Interviewer: The most distinctive residue at this site is an aspartate in a strand, lying between a greasy helical surface and a second acidic stretch. The target is a nucleotidyltransferase from a Bacteroidota bacterium, and the binder is a nanobody. These are the starting sequences.
Target: MNKYILNTLLEELPHLRQKFNVEELGIFGSGLNVPLDKANDLDFFIKFKRPVGLKYFELIDYLEKIFNKKVDVITPEGLKSIKNKTIKDNISNSILYVN
Starting binder: EVQLQASGGGLVQAGGSLRLSCAASRSDLDFIREGWYRQAPGKQRELVASINIDGFKYYPDSVKGRFAISRDNAENTVYLQMNSLKPEDTAVYYCNTRLILSGEFWGQGTQVTVSS

Here is the predicted structure of the unmutated complex.
Amino acid sequence: MNKYILNTLLEELPHLRQKFNVEELGIFGSGLNVPLDKANDLDFFIKFKRPVGLKYFELIDYLEKIFNKKVDVITPEGLKSIKNKTIKDNISNSILYVN
Amino acid sequence: EVQLQASGGGLVQAGGSLRLSCAASRSDLDFIREGWYRQAPGKQRELVASINIDGFKYYPDSVKGRFAISRDNAENTVYLQMNSLKPEDTAVYYCNTRLILSGEFWGQGTQVTVSS
């Protein structure tokens, strides 16, 4: 597990909660198990306190600047709409939540 | 591997409209985010429209109100409706799809030329 990513997110949580209305934040995909310099993309699961609209894309830009990597964000609604059940189940069962 | 095919470019007079299409080679794809980018000679590639899996859409100020992105899920095709075109919109336009856990894929460019 990449402790740099986890520690950075823990440090950023208050700002993410306040500015971007983040309620829950998790990591999945390759960011869990490979060094940051070897990960192509970082994958986050994010639940927002209320509909986020344009802040969704601002949040992606913010996270990409922090980690200098491409960032994907999926919401609970996005997760539910995944058509491939194997992918949906793998993500649902692998999310590492940041408290 | 996903292949994206962009089409619909061409020559149009200022004030005119064009509709770009980007068709994916596979059906039943789970995208996280799709977009249209453009690159004019001597400039960096820039995002002009994005749509995510939740249906949220983004446009930079330079095209907001003139461009509209949409997706046809049955055809696995993303569209860019470009209205009120200006000579400054002249560029090669590229479509892009980011698939869940599978990375990013780019279409071939399609030239849009707006004459004054």

Interviewer: That aspartate is Asp72 of the target. What meets it at the start?

Designer: Binder Arg98, in the third binding loop (CDR3), forms a salt bridge with target Asp72 and Asp41. The first loop (CDR1) lies near target Ile82, Lys83 and Asn84, and the second (CDR2) runs from target Thr75 and Gly78 to Tyr56 and Phe57. Every verdict on binding here is a computed estimate of the interface, and the structures are computed too; nothing is measured.

Interviewer: Take a mutant with D28R in CDR1 and S50G in CDR2. True or false: the pair strengthens binding to the target.

Designer: False; predicted binding is essentially unchanged, so the current lead stays as it is. Binder Asp28 only grazes target Lys83, and the arginine finds no steady partner. Residue 50 stays at the margin of target Phe57 as serine or glycine. Neither position does much in this pose, which probably explains the small effect.

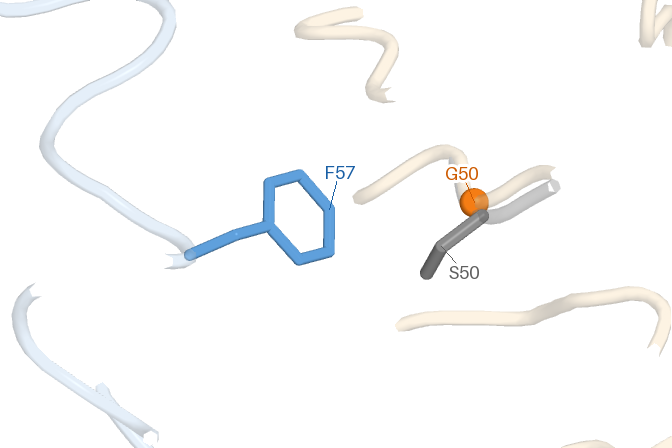
Close-up of S50G beside target Phe57, with the old side chain in gray, the new one in orange and the target in blue. Here and below, any dashes link polar atoms that lie close in one sampled model; the description keeps to bonds found in a majority of the models.

Interviewer: Next, I32A in CDR1 with I100R in CDR3. How does binding shift, if at all?

Designer: It is predicted to shift sharply downward, and the current lead is kept. Binder Ile32 packs against target Asp72 and Ile74, while binder Ile100 packs against target Ile82. The mutant gives no reliable pose, so its new contacts can't be read. A plausible reason is that one mutation trims a greasy side chain and the other puts a charge among isoleucines, but the two aren't separated.

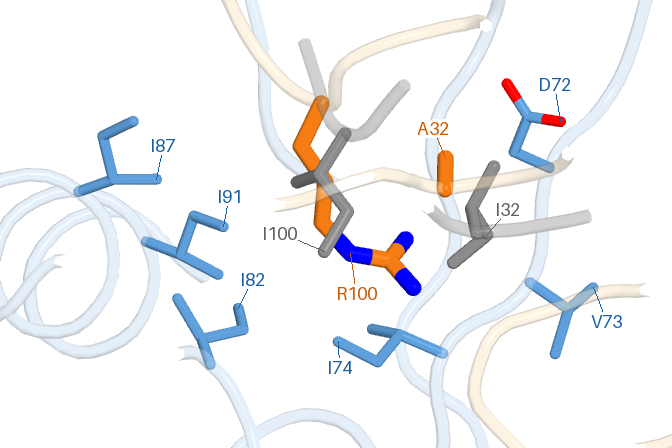
Close-up of I32A and I100R, with target Asp72, Val73, Ile74, Ile82, Ile87 and Ile91.

Interviewer: F56P changes the middle of CDR2. Should this mutant be considered a downgrade from the current lead?

Designer: Yes, a downgrade by prediction, so phenylalanine stays. Binder Phe56 lies across target Val52, Tyr56 and Phe57; proline keeps only the contact with Phe57. Losing a broad aromatic ring beside two other aromatics likely accounts for the drop.

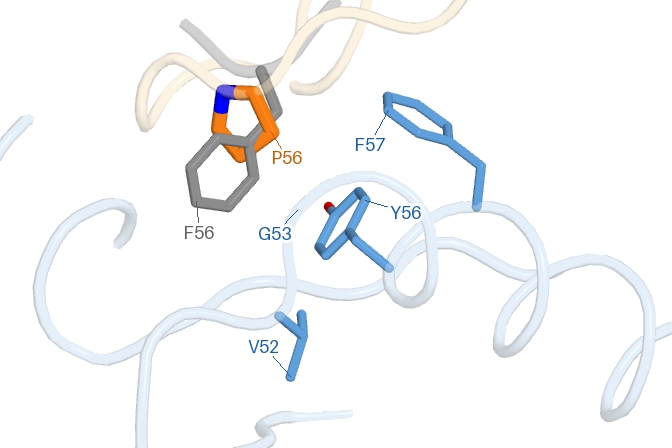
Close-up of F56P, with target Val52, Gly53, Tyr56 and Phe57.

Interviewer: I53Y is also in CDR2. Should I prioritize it when choosing which binders to make?

Designer: No particular reason; predicted binding is unchanged, and the current lead keeps its isoleucine. Binder Ile53 packs against target Gly78. Tyrosine keeps that contact, adds target Ile74 and hydrogen-bonds to Thr75, both side chain and backbone. Meanwhile, binder Asn52 loses its hydrogen bond to target Tyr56, and binder Asp54 loses its bond to the Gly78 backbone. The gains and losses seem to cancel.

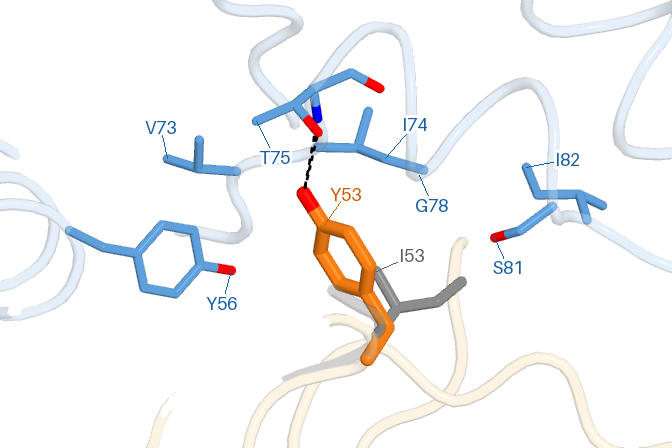
Close-up of I53Y, with target Tyr56, Val73, Ile74, Thr75, Gly78, Ser81 and Ile82.

Interviewer: Now D28N in CDR1 together with D54S in CDR2. Is this mutant a stronger binder than the current lead?

Designer: No, it is predicted to be weaker, and neither mutation is kept. Asparagine at 28 still only grazes target Lys83. At 54, aspartate hydrogen-bonds to target Thr75 and the Gly78 backbone, though it sits near the like-charged Glu77. Serine keeps both hydrogen bonds and sheds the repulsion, but loses the packing on Thr75. Its smaller size may matter, though the pair leaves the cause open.

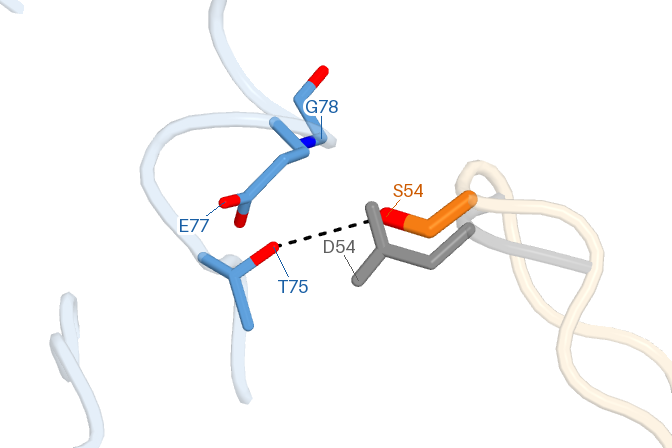
Close-up of D54S, with target Thr75, Glu77 and Gly78.

Interviewer: F56Y and K57T are neighbors in CDR2. Would this mutant outcompete the current lead for the target?

Designer: Yes, plausibly it would; binding is predicted to improve, and both mutations are carried forward. The contacts don't explain why. Binder Phe56 touches target Val52, Tyr56 and Phe57, whereas the new tyrosine packs only against Gly53. Residue 57 stays at the edge of target Leu54 and Phe57 as lysine or threonine. Tyrosine does keep an aromatic ring at 56, but the gain belongs to the pair.

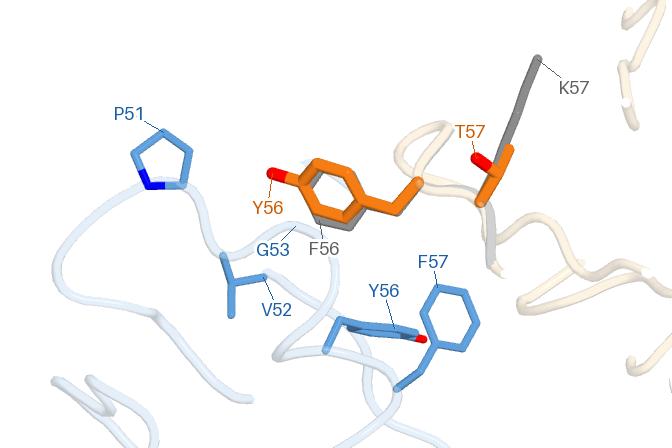
Close-up of F56Y and K57T, with target Pro51, Val52, Gly53, Tyr56 and Phe57.

Interviewer: On that new lead, R33K swaps one positive side chain in CDR1 for another. True or false: it strengthens binding to the target.

Designer: False; binding is predicted to get weaker, and arginine stays. Binder Arg33 packs against target Phe57 and Ile60, while lysine gives up both and only skims Asp72. The charge is preserved, so the lost packing is the likelier reason. Nearby, binder Asn52 also lets go of target Tyr56.

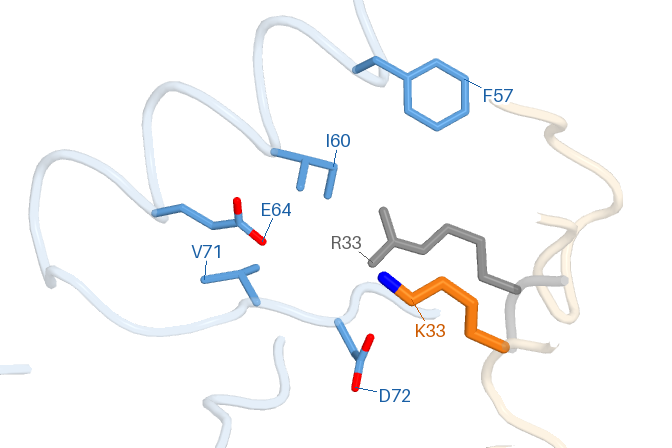
Close-up of R33K, with target Phe57, Ile60, Glu64, Val71 and Asp72.

Interviewer: L29E and I32M both fall in CDR1. Can you tell me how binding shifts, if at all?

Designer: It shifts upward in the prediction, and both mutations join the current lead. The whole pose moves too. Residue 29 trades a backbone hydrogen bond to target Lys83 for packing on Ile87. Residue 32 leaves target Val73 and Ile74, keeps Asp72 and reaches Phe28. Binder Asp28 now makes a backbone hydrogen bond to target Asn84. Methionine's long, greasy side chain suits contact with a phenylalanine, but with two mutations and a moved pose, the gain can't be assigned to either.

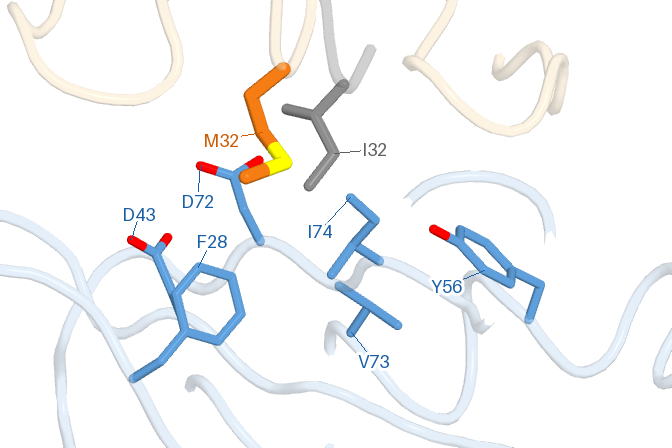
Close-up of I32M, with target Phe28, Asp43, Tyr56, Asp72, Val73 and Ile74.

Interviewer: From there, E29Q in CDR1 is paired with L101R in CDR3. Is the mutant a downgrade from the current lead?

Designer: Yes, a predicted downgrade, so both positions stay as they were. Binder Glu29 and Leu101 each pack against target Ile87. Glutamine drops that contact and only brushes Lys83; arginine at 101 is left at the fringe of Ile87 and Ile91. Binder Arg33 and Arg98 pick up salt bridges with target Asp41, yet the prediction still falls. A charged side chain beside isoleucines is a likely handicap, though E29Q may contribute.

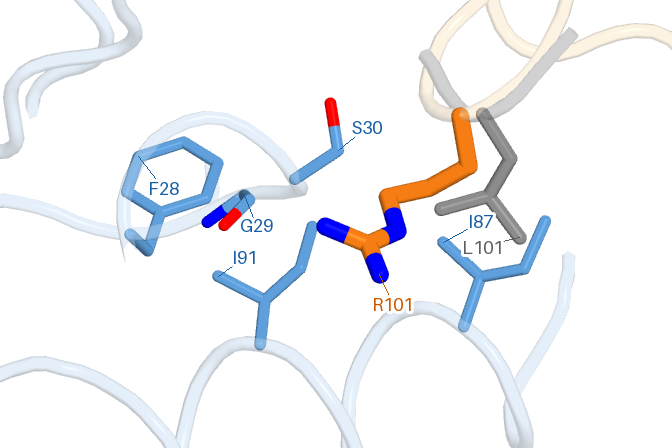
Close-up of L101R, with target Phe28, Gly29, Ser30, Ile87 and Ile91.

Interviewer: D30I in CDR1 and D54M in CDR2 each replace an aspartate with a greasy residue. Should I prioritize this mutant?

Designer: No, deprioritize it; predicted binding falls steeply, and both aspartates remain. Binder Asp30 hydrogen-bonds to the backbone of target Lys83 and Asn84; isoleucine packs on Ile87 and Ile91 instead. Binder Asp54 hydrogen-bonds to Thr75 and the Gly78 backbone; methionine settles on Tyr56, Ile74 and Gly78. The new greasy contacts apparently don't make up for the lost polar ones, though the two sites can't be told apart.

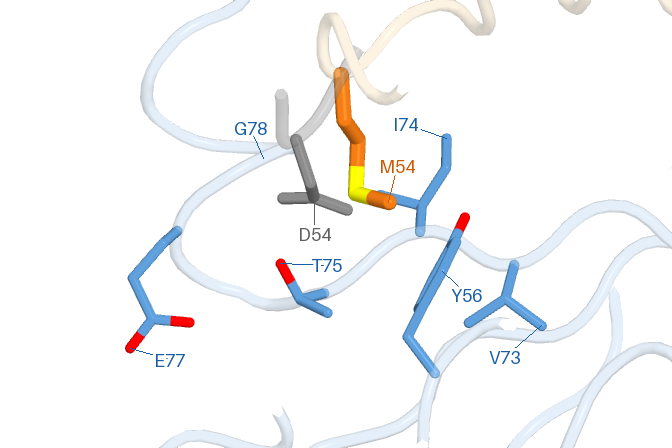
Close-up of D54M, with target Tyr56, Val73, Ile74, Thr75, Glu77 and Gly78.

Interviewer: D28M changes the start of CDR1 by itself. Is it a stronger binder than the current lead?

Designer: No, much weaker by prediction, and aspartate stays. In this pose, binder Asp28 makes a backbone hydrogen bond to target Asn84, and methionine has no steady contact. Its neighbors rearrange: Glu29 leaves target Ile87 to hydrogen-bond with the backbone of Lys83 and Asn84, while Asp30 loses its bond to the Lys83 backbone. A greasy side chain without a greasy partner is a poor trade, but that alone may not explain so large a drop.

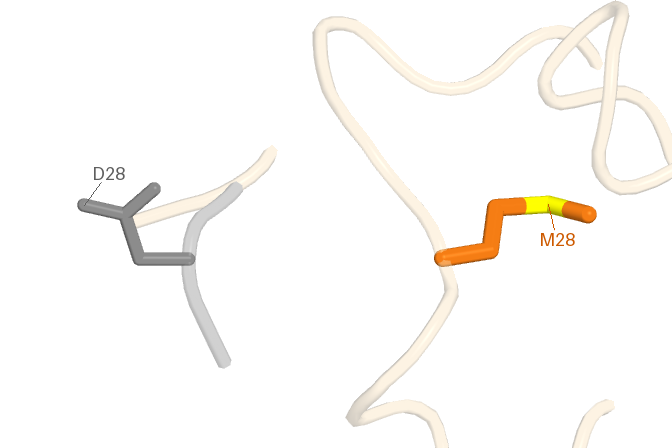
Close-up of D28M, with the old binder laid onto the new pose and no target residue near enough to be drawn.

Interviewer: Y58F in CDR2 comes with R98Y in CDR3. Would this mutant outcompete the current lead?

Designer: No, plausibly it would lose, and by a wide margin in the prediction; the current lead is unchanged. Residue 58 packs against target Phe57 as tyrosine or phenylalanine. Binder Arg98 has salt bridges with target Asp43 and Asp72, while tyrosine offers only packing and a hydrogen bond at Asp41. Losing a positive charge among aspartates is the likely main cost, although the mutations arrive together.

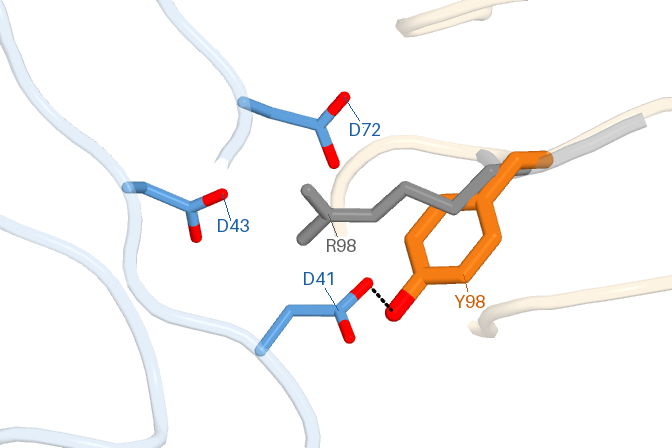
Close-up of R98Y, with target Asp41, Asp43 and Asp72.

Interviewer: D28F and E29L make the tip of CDR1 greasy. True or false: the pair strengthens binding.

Designer: False; binding is predicted to get weaker, and neither is adopted. Phenylalanine at 28 loses the backbone hydrogen bond to target Asn84 and merely grazes Lys83. Leucine at 29 gives up target Ile87 and finds nothing steady. Arg98 gains a salt bridge with target Asp41, but that doesn't rescue the prediction. Greasy side chains seem to find little to hold here.

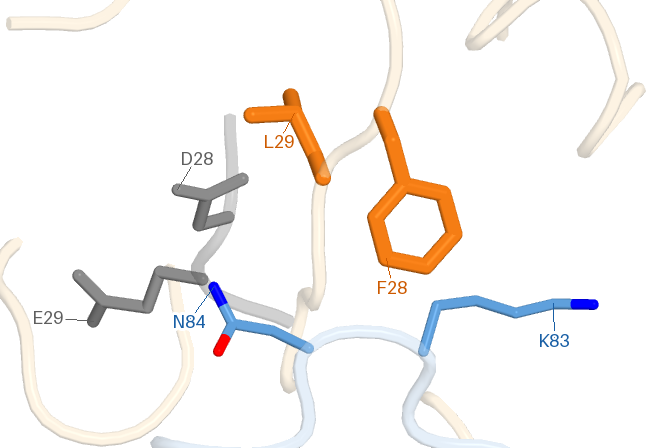
Close-up of D28F and E29L, with the old binder laid onto the new pose and target Lys83 and Asn84 shown.

Interviewer: D30Y and R33K are both in CDR1. How does binding shift, if at all?

Designer: It is predicted to shift far downward, so the current lead stands. Tyrosine at 30 still packs on target Ile82 and Lys83 and hydrogen-bonds to the Lys83 backbone, but loses the bond to the Asn84 backbone. Lysine at 33 keeps the salt bridge with target Asp72 and loses arginine's packing on Lys70. These modest losses don't fully explain so large a fall.

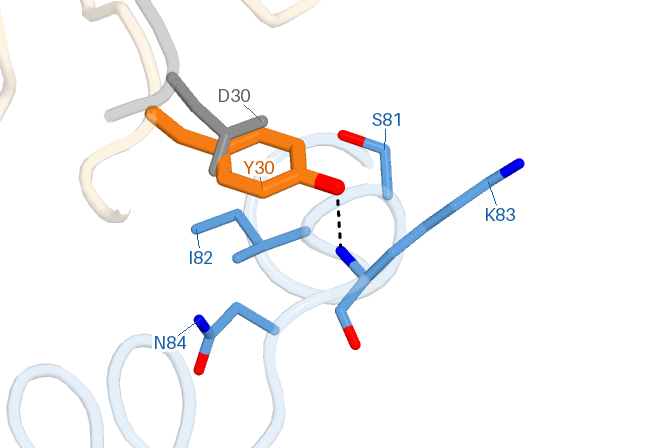
Close-up of D30Y, with target Ser81, Ile82, Lys83 and Asn84.

Interviewer: D54Y in CDR2 is combined with I100V in CDR3. Should this mutant be considered a downgrade?

Designer: Yes, a severe one by prediction, and both original residues stay. Binder Asp54 has its hydrogen bonds to target Thr75 and the Gly78 backbone, and binder Ile100 packs on Ile82, Ile87 and Ile91. The mutant yields no trustworthy pose to compare. Replacing a small, charged residue with a bulky ring is the more drastic mutation, so it is the likelier culprit, but that isn't isolated.

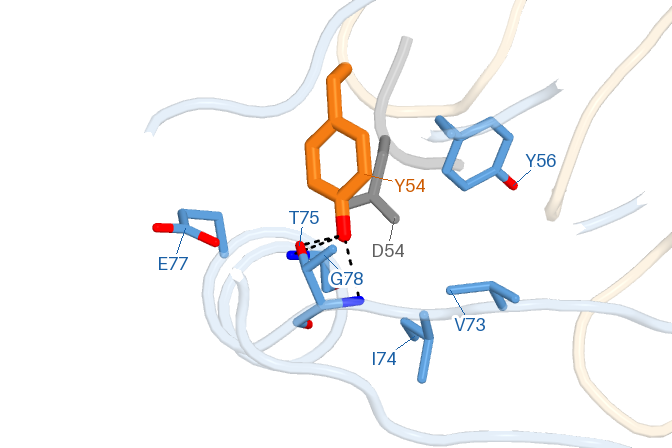
Close-up of D54Y, with target Tyr56, Val73, Ile74, Thr75, Glu77 and Gly78.

Interviewer: R98H tests the CDR3 arginine without a companion mutation. Should I prioritize it?

Designer: No, deprioritize it; predicted binding falls, and arginine is retained. The salt bridges with target Asp43 and Asp72 disappear, and histidine barely reaches Asp41. Histidine is shorter and often uncharged near neutral pH, so it is probably a weaker match for these aspartates.

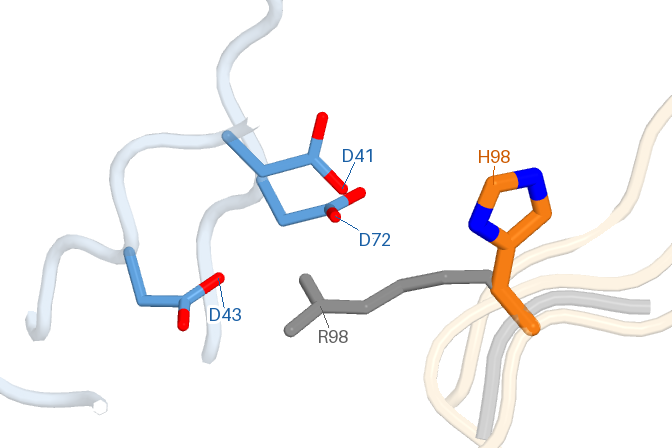
Close-up of R98H, with target Asp41, Asp43 and Asp72.

Interviewer: Y58R puts a positive charge in CDR2. Is this mutant a stronger binder than the current lead?

Designer: Yes, stronger by prediction, and the mutation becomes part of the lead. Binder Tyr58 packs against target Phe57. Arginine keeps that contact and adds a salt bridge with Asp61. With no other mutation involved, the gain belongs to this swap, and the new charge pairing is the likely reason.

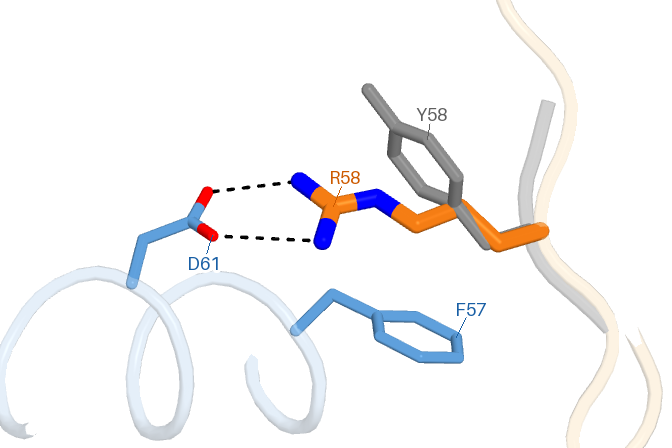
Close-up of Y58R, with target Phe57 and Asp61.

Interviewer: Which design is the overall best, and what does it carry?

Designer: It is this last lead, with L29E, I32M, F56Y, K57T and Y58R. It is predicted to bind far better than the starting binder, with a confidently modelled interface.
Final binder: EVQLQASGGGLVQAGGSLRLSCAASRSDEDFMREGWYRQAPGKQRELVASINIDGYTRYPDSVKGRFAISRDNAENTVYLQMNSLKPEDTAVYYCNTRLILSGEFWGQGTQVTVSS

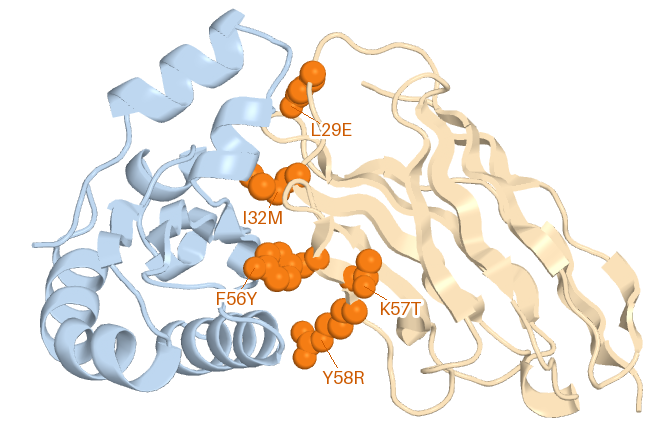
The whole final complex, with the target in pale blue, the binder in pale orange and the side chains that differ from the start as orange spheres.

Interviewer: So what does this target want from a binder?

Designer: The predictions favor positive charge facing its aspartates. Arginine at binder position 98 answers target Asp43 and Asp72, and histidine alone there costs binding. Arginine at 58 reaches Asp61 while resting on Phe57. At 33, arginine is favored over lysine, which falls behind even as a lone mutation.

They also favor small acidic residues where the target offers backbone and Thr75 to hydrogen-bond. Aspartate at 30 and 54 outperforms every substitute tried, though each came with a partner mutation. Aspartate at 28 depends on context: it seems dispensable in the first pose, but replacing it with methionine is very costly in the later one.

Greasy residues at 100 and 101 suit target Ile82, Ile87 and Ile91, and arginine at either looks unwise, with the caveat that neither was tested alone. At 56, an aromatic ring is favored over proline. Glutamate at 29 and methionine at 32 work as a pair, with their separate shares unknown. Position 53 accepts isoleucine or tyrosine equally.

What to avoid, then, is giving up the arginines that face the aspartates, placing charge against the isoleucines, or trading the loop aspartates for greasy bulk.